Variants of a minibinder against RibD

The target is the bacterial riboflavin biosynthesis protein RibD.

Target sequence: MDEHWMARSLDIARGARPHPNPRVGAVVVDVNGESAGEGSHAGPGSPHAEVVALDSAGASARGGTIYVTLEPCTHVGRTPPCVDAIVAAGIRRVVVAVEDPDVRVAGGGIEALRTAGLDVEVGLMEHEAETLDPGYFHHRRTGRPMVTLKAAATLDGQVAALDGSSQWITDEIARMDAHRLRAGADAVMVGAGTLRVDDPRLDVRLEDYTGPQPVPILVAGARPIPPDARLLARDPIVLTPTALKGVDTIVAPGNGVVDLRLGLEALGRRGIVDVLVEGGPRLAASLLSEDLVDRMVLYLGARLAGGAGKTVFAGEFATLSQSRRVRITHISTVGTCVKIEATLEDD

Starting binder sequence: SETERQIAEVKELIRIAYEIKEALEKEFDKKADEIFYIRKAGAGDEGEKRIKELLAQLAVLDVQIVSIVILIRRLKVRLRELEEMAQ

Predicted complex (target, then binder):
């Protein structure tokens, strides 16, 4: 019974587009065990999901249960705090999927509801609720953006052919899908080598896209940034070991190179909650070696390149003591390519 | 002690590995700059041939640099193990 209503709340949340706010859904169930109201948060300036659900339920909320995907807020805004609305509606029981990781909220809403005499359960379908906005939870818990590494390889796992070419690994439909990945990210990061070889813009170029453009991030190399680089016109944030004039910089000193952990922490302090990394292999290797990759998106092209020593994923079961565990979360086809989404988790 | 000697040796290997990595990265960046310049100037047939040659050289350098990154990681793990043994 409780799982049914929380699953419904998660479905409602999943359908919302509240960016930049996290997705929240709520369901009110009356004393007879019947759905009385539903709601989601539509975005900044809109009512919270709980308020929408309670307004929909009206008098039917009295003595009932409210299911909510994220801990109710206690702060005063354009509407009364969600806690006050829940109490005023006569709700007796609150089921919360996940505590809000934001320190300004963390535990405060749950405590306020219990102090008001309500029966509060926390944790039902917590993992599913976290998947609504994984960057939000990661950022609030770690102080760093969630890092997604995008890679492309042949079906046999090669990043490039023997002649160094990689431009034919994915088809146009898969390249358009990669633009959708950019559209979903706060920022897109490349290394200095990729800047020089590809001269990228790192923008979203989809015909029907009107949303915000991701912030371009450059990890500086040993040589000066080419003044003619197209990326410079997009006002990139440059991670550097030393300050640079004339560009927006984050100084993350390491031993003559950028300290990627310090750089990511600084990006997090600027409010960037997720970063898409589009290569190259040196930046990817550095991030992996520092345990700074949280998710991977891999496009496997319909080609066999053969070769030795060039792999996207090098791993043998149980024989790689230092390997990272990867959990595949989604597999799909995109054009002629296979798209694999995965998380890297601590063992 | 033997453990302290091993710590010093691993630290020396890490330093050497970073020096090798830096040298390879400088070579990579130099060749990548050449590709950038050729493309900005408008590559002809000769330019496209040179770019293909450079891309092949960059692919080799990428493998070498990634190998050094992996080696450094392994050396750092070993160093931590030795330092814990010395506690």
């Amino acid at each position: 019974m409780d799982e049914h209503w929380m699953a419904r709340s998660l479905d409602i949340a999943r359908g919302a587009r509240p960016h930049p706010n996290p997705r929240v859904g709520a369901v009110v169930v009356d004393v007879n065990g019947e759905s009385a109201g539903e709601g989601s948060h539509a975005g900044p300036g809109s009512p919270h999901a709980e308020v929408v659900a309670l307004d929909s339920a009206g008098a039917s909320a009295r003595g009932g249960t409210i299911y909510v995907t994220l801990e109710p807020c206690t702060h005063v805004g354009r509407t009364p705090p969600c806690v006050d609305a829940i109490v005023a509606a006569g709700i007796r029981r609150v089921v919360v999927a996940v505590e809000d990781p934001d320190v300004r909220v963390a535990g405060g809403g749950i405590e306020a509801l219990r102090t008001a005499g309500l029966d509060v359960e926390v944790g039902l379908m917590e993992h599913e609720a976290e998947t609504l906005d994984p960057g939000y939870f990661h950022h609030r818990r770690t102080g760093r953006p969630m890092v997604t590494l995008k890679a492309a390889a042949t079906l046999d796992g090669q990043v490039a052919a023997l002649d160094g070419s990689s431009q034919w690994i994915t088809d146009e439909i898969a390249r358009m899908d990669a633009h959708r990945l950019r559209a979903g990210a706060d920022a897109v990061m490349v290394g200095a080598g990729t800047l020089r070889v590809d001269d990228p813009r790192l923008d979203v170029r989809l015909e029907d896209y009107t949303g915000p453009q991701p912030v371009p991030i450059l990890v500086a190399g040993a040589r000066p940034i080419p003044p003619d680089a197209r990326l410079l016109a997009r006002d990139p944030i440059v991670l550097t070991p030393t300050a640079l004039k004339g560009v927006d910089t984050i100084v993350a000193p390491g031993n003559g190179v950028v300290d990627l952990r310090l750089g990511l922490e600084a990006l997090g302090r600027r409010g960037i909650v997720d970063v898409l990394v589009e290569g190259g292999p040196r930046l990817a290797a550095s991030l992996l070696s520092e345990d700074l990759v949280d998710r991977m998106v891999l496009y496997l092209g319909a080609r066999l390149a053969g070769g030795a020593g060039k792999t996207v994923f090098a791993g043998e079961f149980a024989t790689l003591s230092q390997s990272r565990r990867v959990r595949i979360t989604h597999i799909s086809t995109v054009g002629t390519c296979v798209k694999i989404e995965a998380t890297l988790e601590d063992d | 002690s033997e453990t302290e000697r091993q710590i010093a040796e691993v630290k020396e290997l890490i330093r050497i590995a970073y020096e090798i990595k830096e040298a390879l990265e400088k070579e990579f960046d130099k060749k990548a700059d050449e590709i950038f310049y050729i493309r900005k100037a408008g590559a002809g047939d000769e330019g496209e041939k040179r770019i293909k040659e450079l891309l092949a050289q960059l692919a080799v350098l990428d493998v070498q640099i990634v190998s050094i990154v992996i080696l450094i990681r392994r050396l750092k793990v070993r160093l931590r193990e030795l330092e814990e043994m010395a506690q």

Every structure and every effect on binding described here is a computational prediction, not a measurement.

Problem 1. Binder Asp29, in helix 1, hydrogen-bonds to the backbone of target Ala222 and rests against Arg223. Does p.Asp29Gln make the binder less sticky?

Solution. Yes, it is predicted to be less sticky, and the starting design remains the reference, meaning the best so far. The variant cannot be placed reliably, but losing a negative charge beside a target arginine may be the cost.

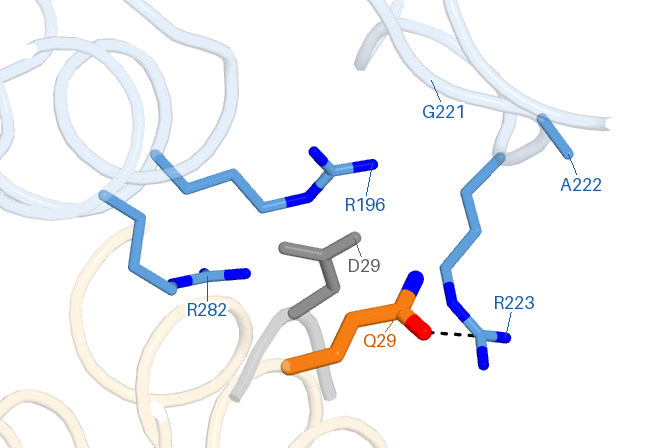
The p.Asp29Gln site with target Arg196, Ala222 and Arg223, showing the old side chain in gray, the new in orange and target residues in blue. In every panel, a dashed line is a polar contact in that particular model; the text goes by what most predictions agree on, which may be fewer bonds.

Problem 2. Binder Phe28, in helix 1, lies against target Arg282, while binder Val77, in helix 2, has no lasting contact. What do p.Phe28Tyr and p.Val77Met together mean for binding?

Solution. No clear effect is predicted, and neither is kept. Tyr28 still meets Arg282, suggesting that either ring serves, although binder Asp62 loses its salt bridge to that arginine.

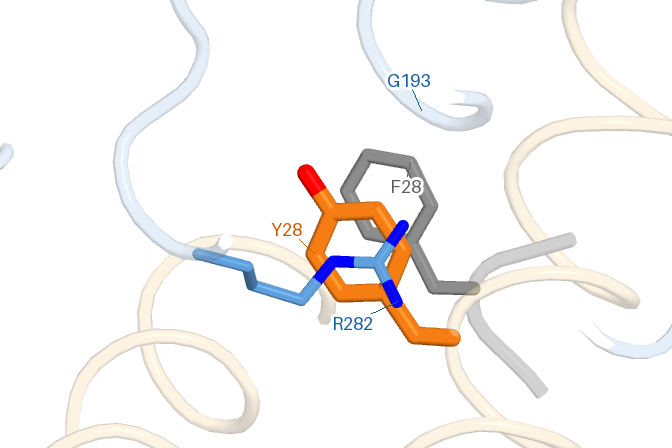
The p.Phe28Tyr site with target Gly193 and Arg282.

Problem 3. Binder Phe36, in helix 1, nestles among target Arg196, Asp199, Pro226, Asp228 and Ala229. What does p.Phe36Lys do to binding?

Solution. It greatly impairs predicted binding, so the reference stands. No dependable bound arrangement emerges. A flexible, charged chain probably cannot replace the ring's broad packing surface, even with aspartates nearby.

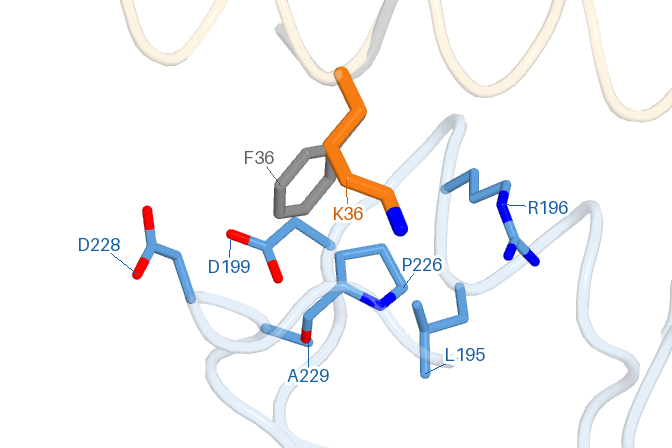
The p.Phe36Lys variant overlaid on the reference pose, with target Arg196, Asp199, Pro226, Asp228 and Ala229.

Problem 4. Binder Arg74, in helix 2, only grazes target Gln322. Would p.Arg74Asp be preferred over the reference?

Solution. No, the reference is predicted to bind better. The variant's placement is uncertain, and so faint a contact does not explain the loss. Charge reversal or aspartate's low helix propensity may contribute.

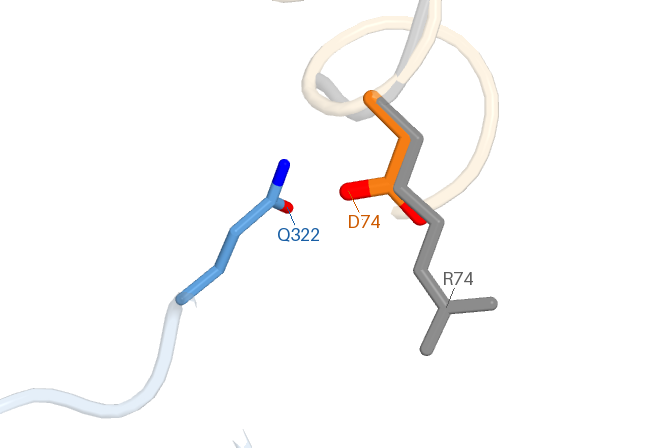
The p.Arg74Asp variant overlaid on the reference pose, with target Gln322.

Problem 5. Binder Leu58, in helix 2, brushes target Val197. If only edits that improve binding are worth keeping, does p.Leu58Gln qualify?

Solution. It does not: predicted binding falls sharply, and the binder has no convincing position on the target. The light contact hardly accounts for this. Perhaps leucine supports hydrophobic packing within the binder that polar glutamine disrupts.

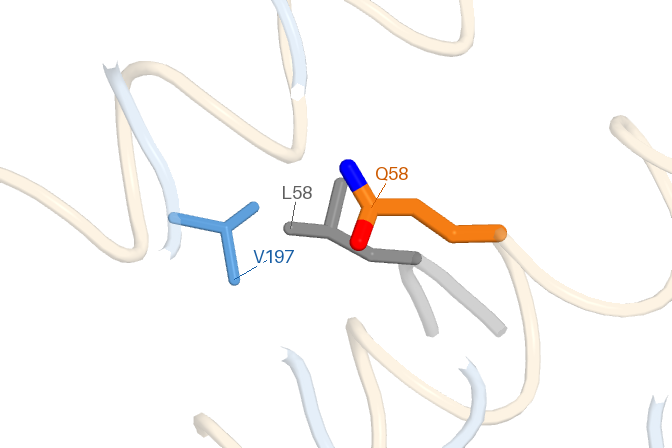
The p.Leu58Gln site with target Val197.

Problem 6. Binder Lys21, in helix 1, has no consistent partner on the target. Does p.Lys21Gln weaken binding?

Solution. No, it strengthens predicted binding, and this variant becomes the reference. Gln21 settles against target Val257, while binder Glu22, Asp29 and Lys30 gain contacts with target Gly256, Arg196 and Arg223, respectively. A neutral side chain may let the helix sit closer to this arginine-rich surface.

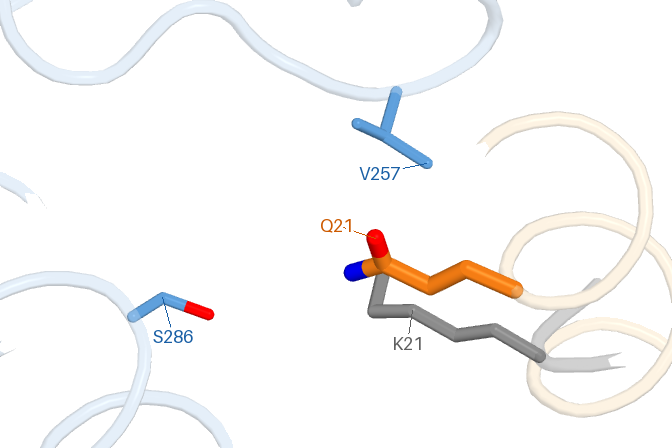
The p.Lys21Gln site with target Val257 and Ser286.

Problem 7. Binder Arg73, in helix 2, touches target Ser289, hydrogen-bonds to its backbone and forms salt bridges with Asp291 and Asp347, but lies near the target's positive Arg324. Is the binder less sticky with p.Arg73Phe?

Solution. No, it is modelled as about equally sticky, and the reference stays. Phe73 retains only the packing against Ser289, and binder Lys30 loses touch with target Arg223. Relief from charge repulsion may offset the lost polar bonds.

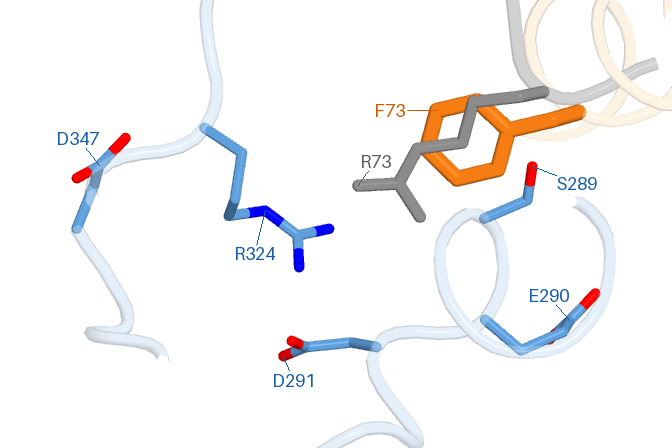
The p.Arg73Phe site with target Ser289, Asp291, Arg324 and Asp347.

Problem 8. Binder Val69, in helix 2, sits against target Ala285. How does p.Val69Gly affect binding?

Solution. It impairs predicted binding and is dropped. Gly69 holds no stable contact, and binder Tyr18, Glu22 and Asp29 lose their packing against target Val257, Gly256 and Arg196, respectively. Removing the side chain probably leaves a gap and loosens the helix.

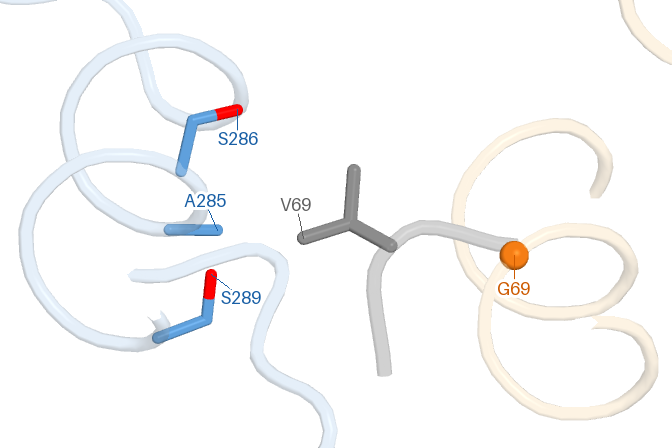
The p.Val69Gly site with target Ala285, Ser286 and Ser289.

Problem 9. This step again starts from binder Val69 against target Ala285. What does p.Val69Ile do to binding?

Solution. It enhances computed binding and joins p.Lys21Gln in the reference. Ile69 meets the same alanine, so the gain may come from a slightly larger hydrophobic group filling the space better.

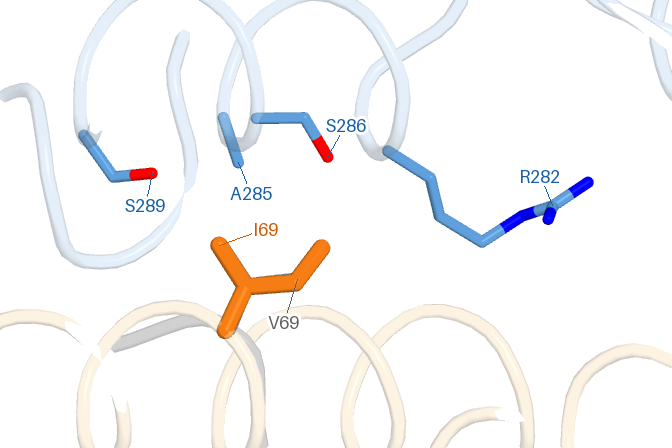
The p.Val69Ile site with target Arg282, Ala285, Ser286 and Ser289.

Problem 10. Binder Asp33, in helix 1, lies against target Arg196 and Arg223 and forms salt bridges with both. Would p.Asp33Ser engage the target better than the reference?

Solution. No, the reference is expected to bind better and is retained. Ser33 offers just a hydrogen bond to Arg196, likely a poor substitute for a negative charge between arginines.

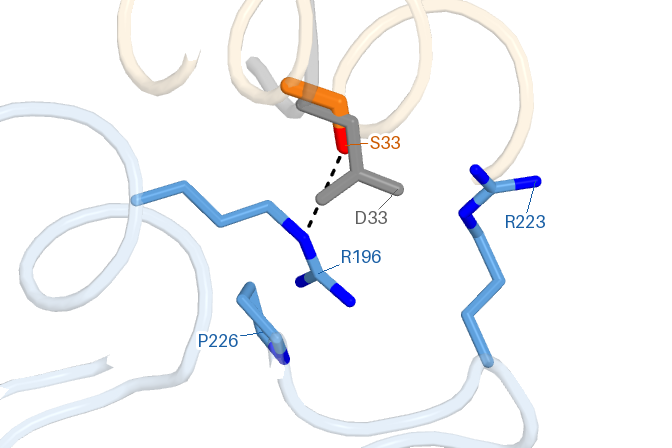
The p.Asp33Ser site with target Arg196, Arg223 and Pro226.

Problem 11. In helix 1, binder Glu22 touches target Gly256, while binder Lys26 has no persistent contact. Do p.Glu22Val and p.Lys26Glu together qualify as an improvement?

Solution. They qualify: predicted binding rises, and both enter the reference. Val22 still touches Gly256, Glu26 has no regular partner, and binder Ile69 now reaches target Arg282. Valine may pack better, or glutamate may suit the positive surroundings, but this step cannot separate their contributions.

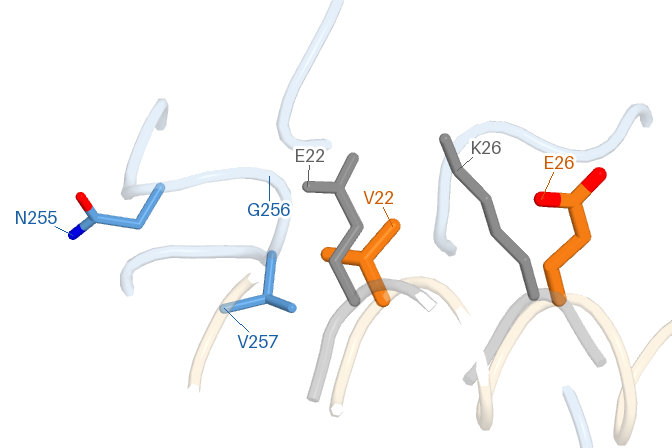
The p.Glu22Val and p.Lys26Glu sites with target Asn255, Gly256 and Val257.

Problem 12. Binder Asp29 now leans on target Arg196 and forms a salt bridge with it. Does p.Asp29Glu weaken binding?

Solution. No, predicted binding looks unaffected, and Asp29 stays. Glu29 keeps those interactions, adds packing against target Gly221, Ala222 and Arg223, and hydrogen-bonds to the backbones of Ala222 and Arg223. Binder Glu26 also reaches Arg223. Given the earlier glutamine result, charge seems to matter more here than extra contacts.

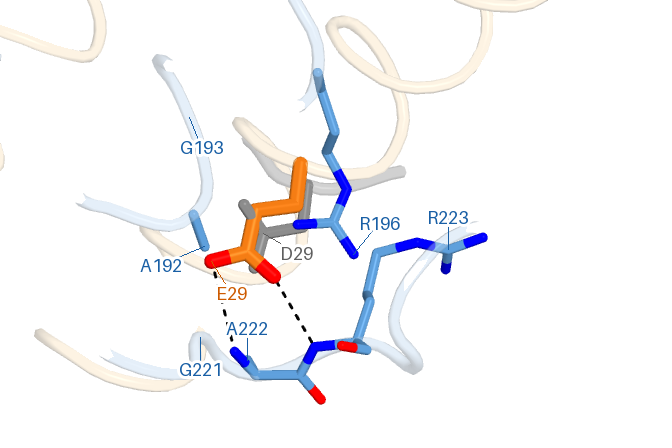
The p.Asp29Glu site with target Arg196, Gly221, Ala222 and Arg223.

Problem 13. Binder Ala59, in helix 2, makes only glancing contact with target Lys310. Does p.Ala59Asp leave the binder less sticky?

Solution. No, it is predicted to be about as sticky, so the reference holds. Asp59 meets Lys310 in a salt bridge, whose benefit may be cancelled by the cost of stripping water from the charges.

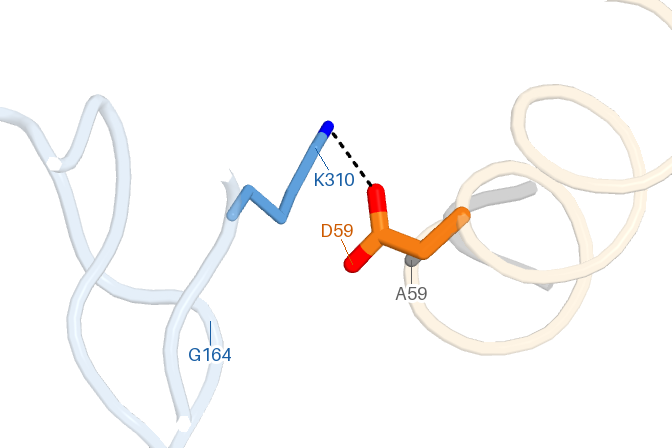
The p.Ala59Asp site with target Gly164 and Lys310.

Problem 14. Binder Lys30, in helix 1, lies alongside target Arg223. What is the effect of p.Lys30Arg on binding?

Solution. Essentially none is predicted, and Lys30 is retained. Arg30 touches the same residue, as seems reasonable for an exchange of long, positive side chains.

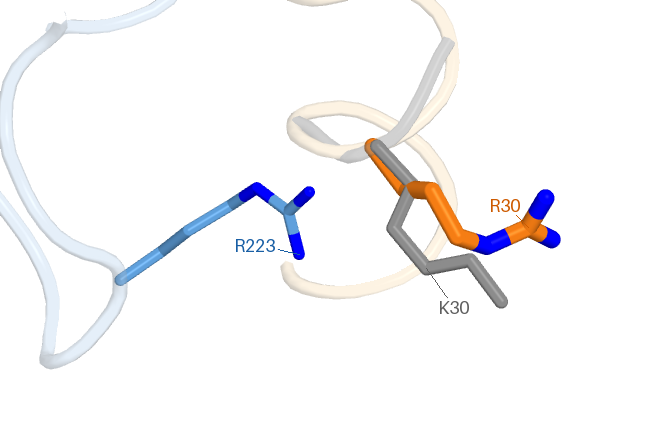
The p.Lys30Arg site with target Arg223.

Problem 15. Binder Ala59 still only skims target Lys310. What does p.Ala59Trp do to binding?

Solution. It leaves computed binding about unchanged and is not adopted. Trp59 lies against target Gly309 and Lys310. Since neither an acid nor a large ring helps, this position is probably peripheral.

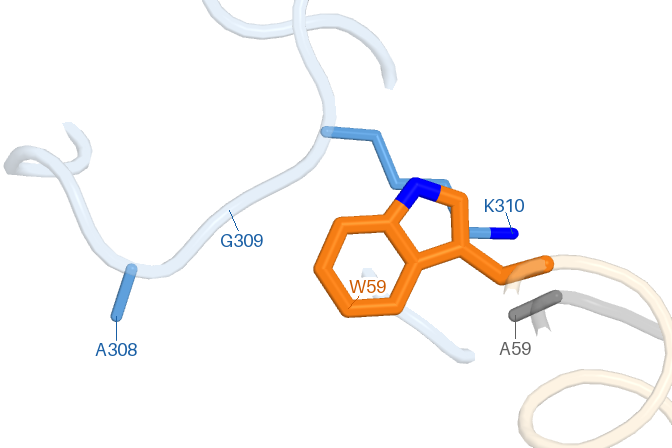
The p.Ala59Trp site with target Ala308, Gly309 and Lys310.

The best design comes from step 11 and carries p.Lys21Gln, p.Glu22Val, p.Lys26Glu and p.Val69Ile. It is predicted to bind far better than the start, and its interface is modelled with confidence.

Final binder sequence: SETERQIAEVKELIRIAYEIQVALEEEFDKKADEIFYIRKAGAGDEGEKRIKELLAQLAVLDVQIVSIIILIRRLKVRLRELEEMAQ

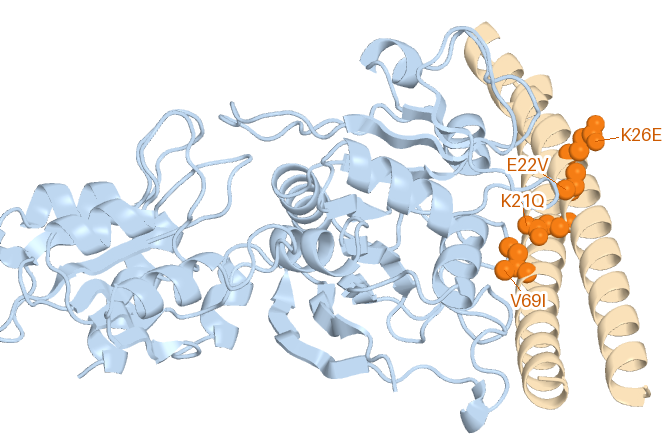
The whole final complex, with the target pale blue, the binder pale orange and side chains that differ from the start as orange spheres.

On binder helix 1, the predictions favor an aromatic ring at 36, packed between target Arg196 and the stretch from Pro226 to Ala229, and acidic side chains at 29 and 33 facing the target's Arg196 and Arg223 patch. They also favor neutral Gln21 beside target Val257, and binder Val22 with Glu26 as a pair. On helix 2, they favor a hydrophobic side chain at 69 against target Arg282 and Ala285, with isoleucine ahead of valine. Salt bridges from binder Lys40 to target Asp199, binder Asp62 to target Arg282 and Lys310, and binder Lys76 to target Glu290 also appear in the model, though no step edits them.

The predictions argue against neutralizing binder Asp29 or Asp33, or placing lysine at 36 or glycine at 69. Binder Leu58 and Arg74 also appear worth preserving despite their faint contacts. The alternatives tried at binder positions 28, 30, 59, 73 and 77 are tolerated without predicted gain, even where they add contacts.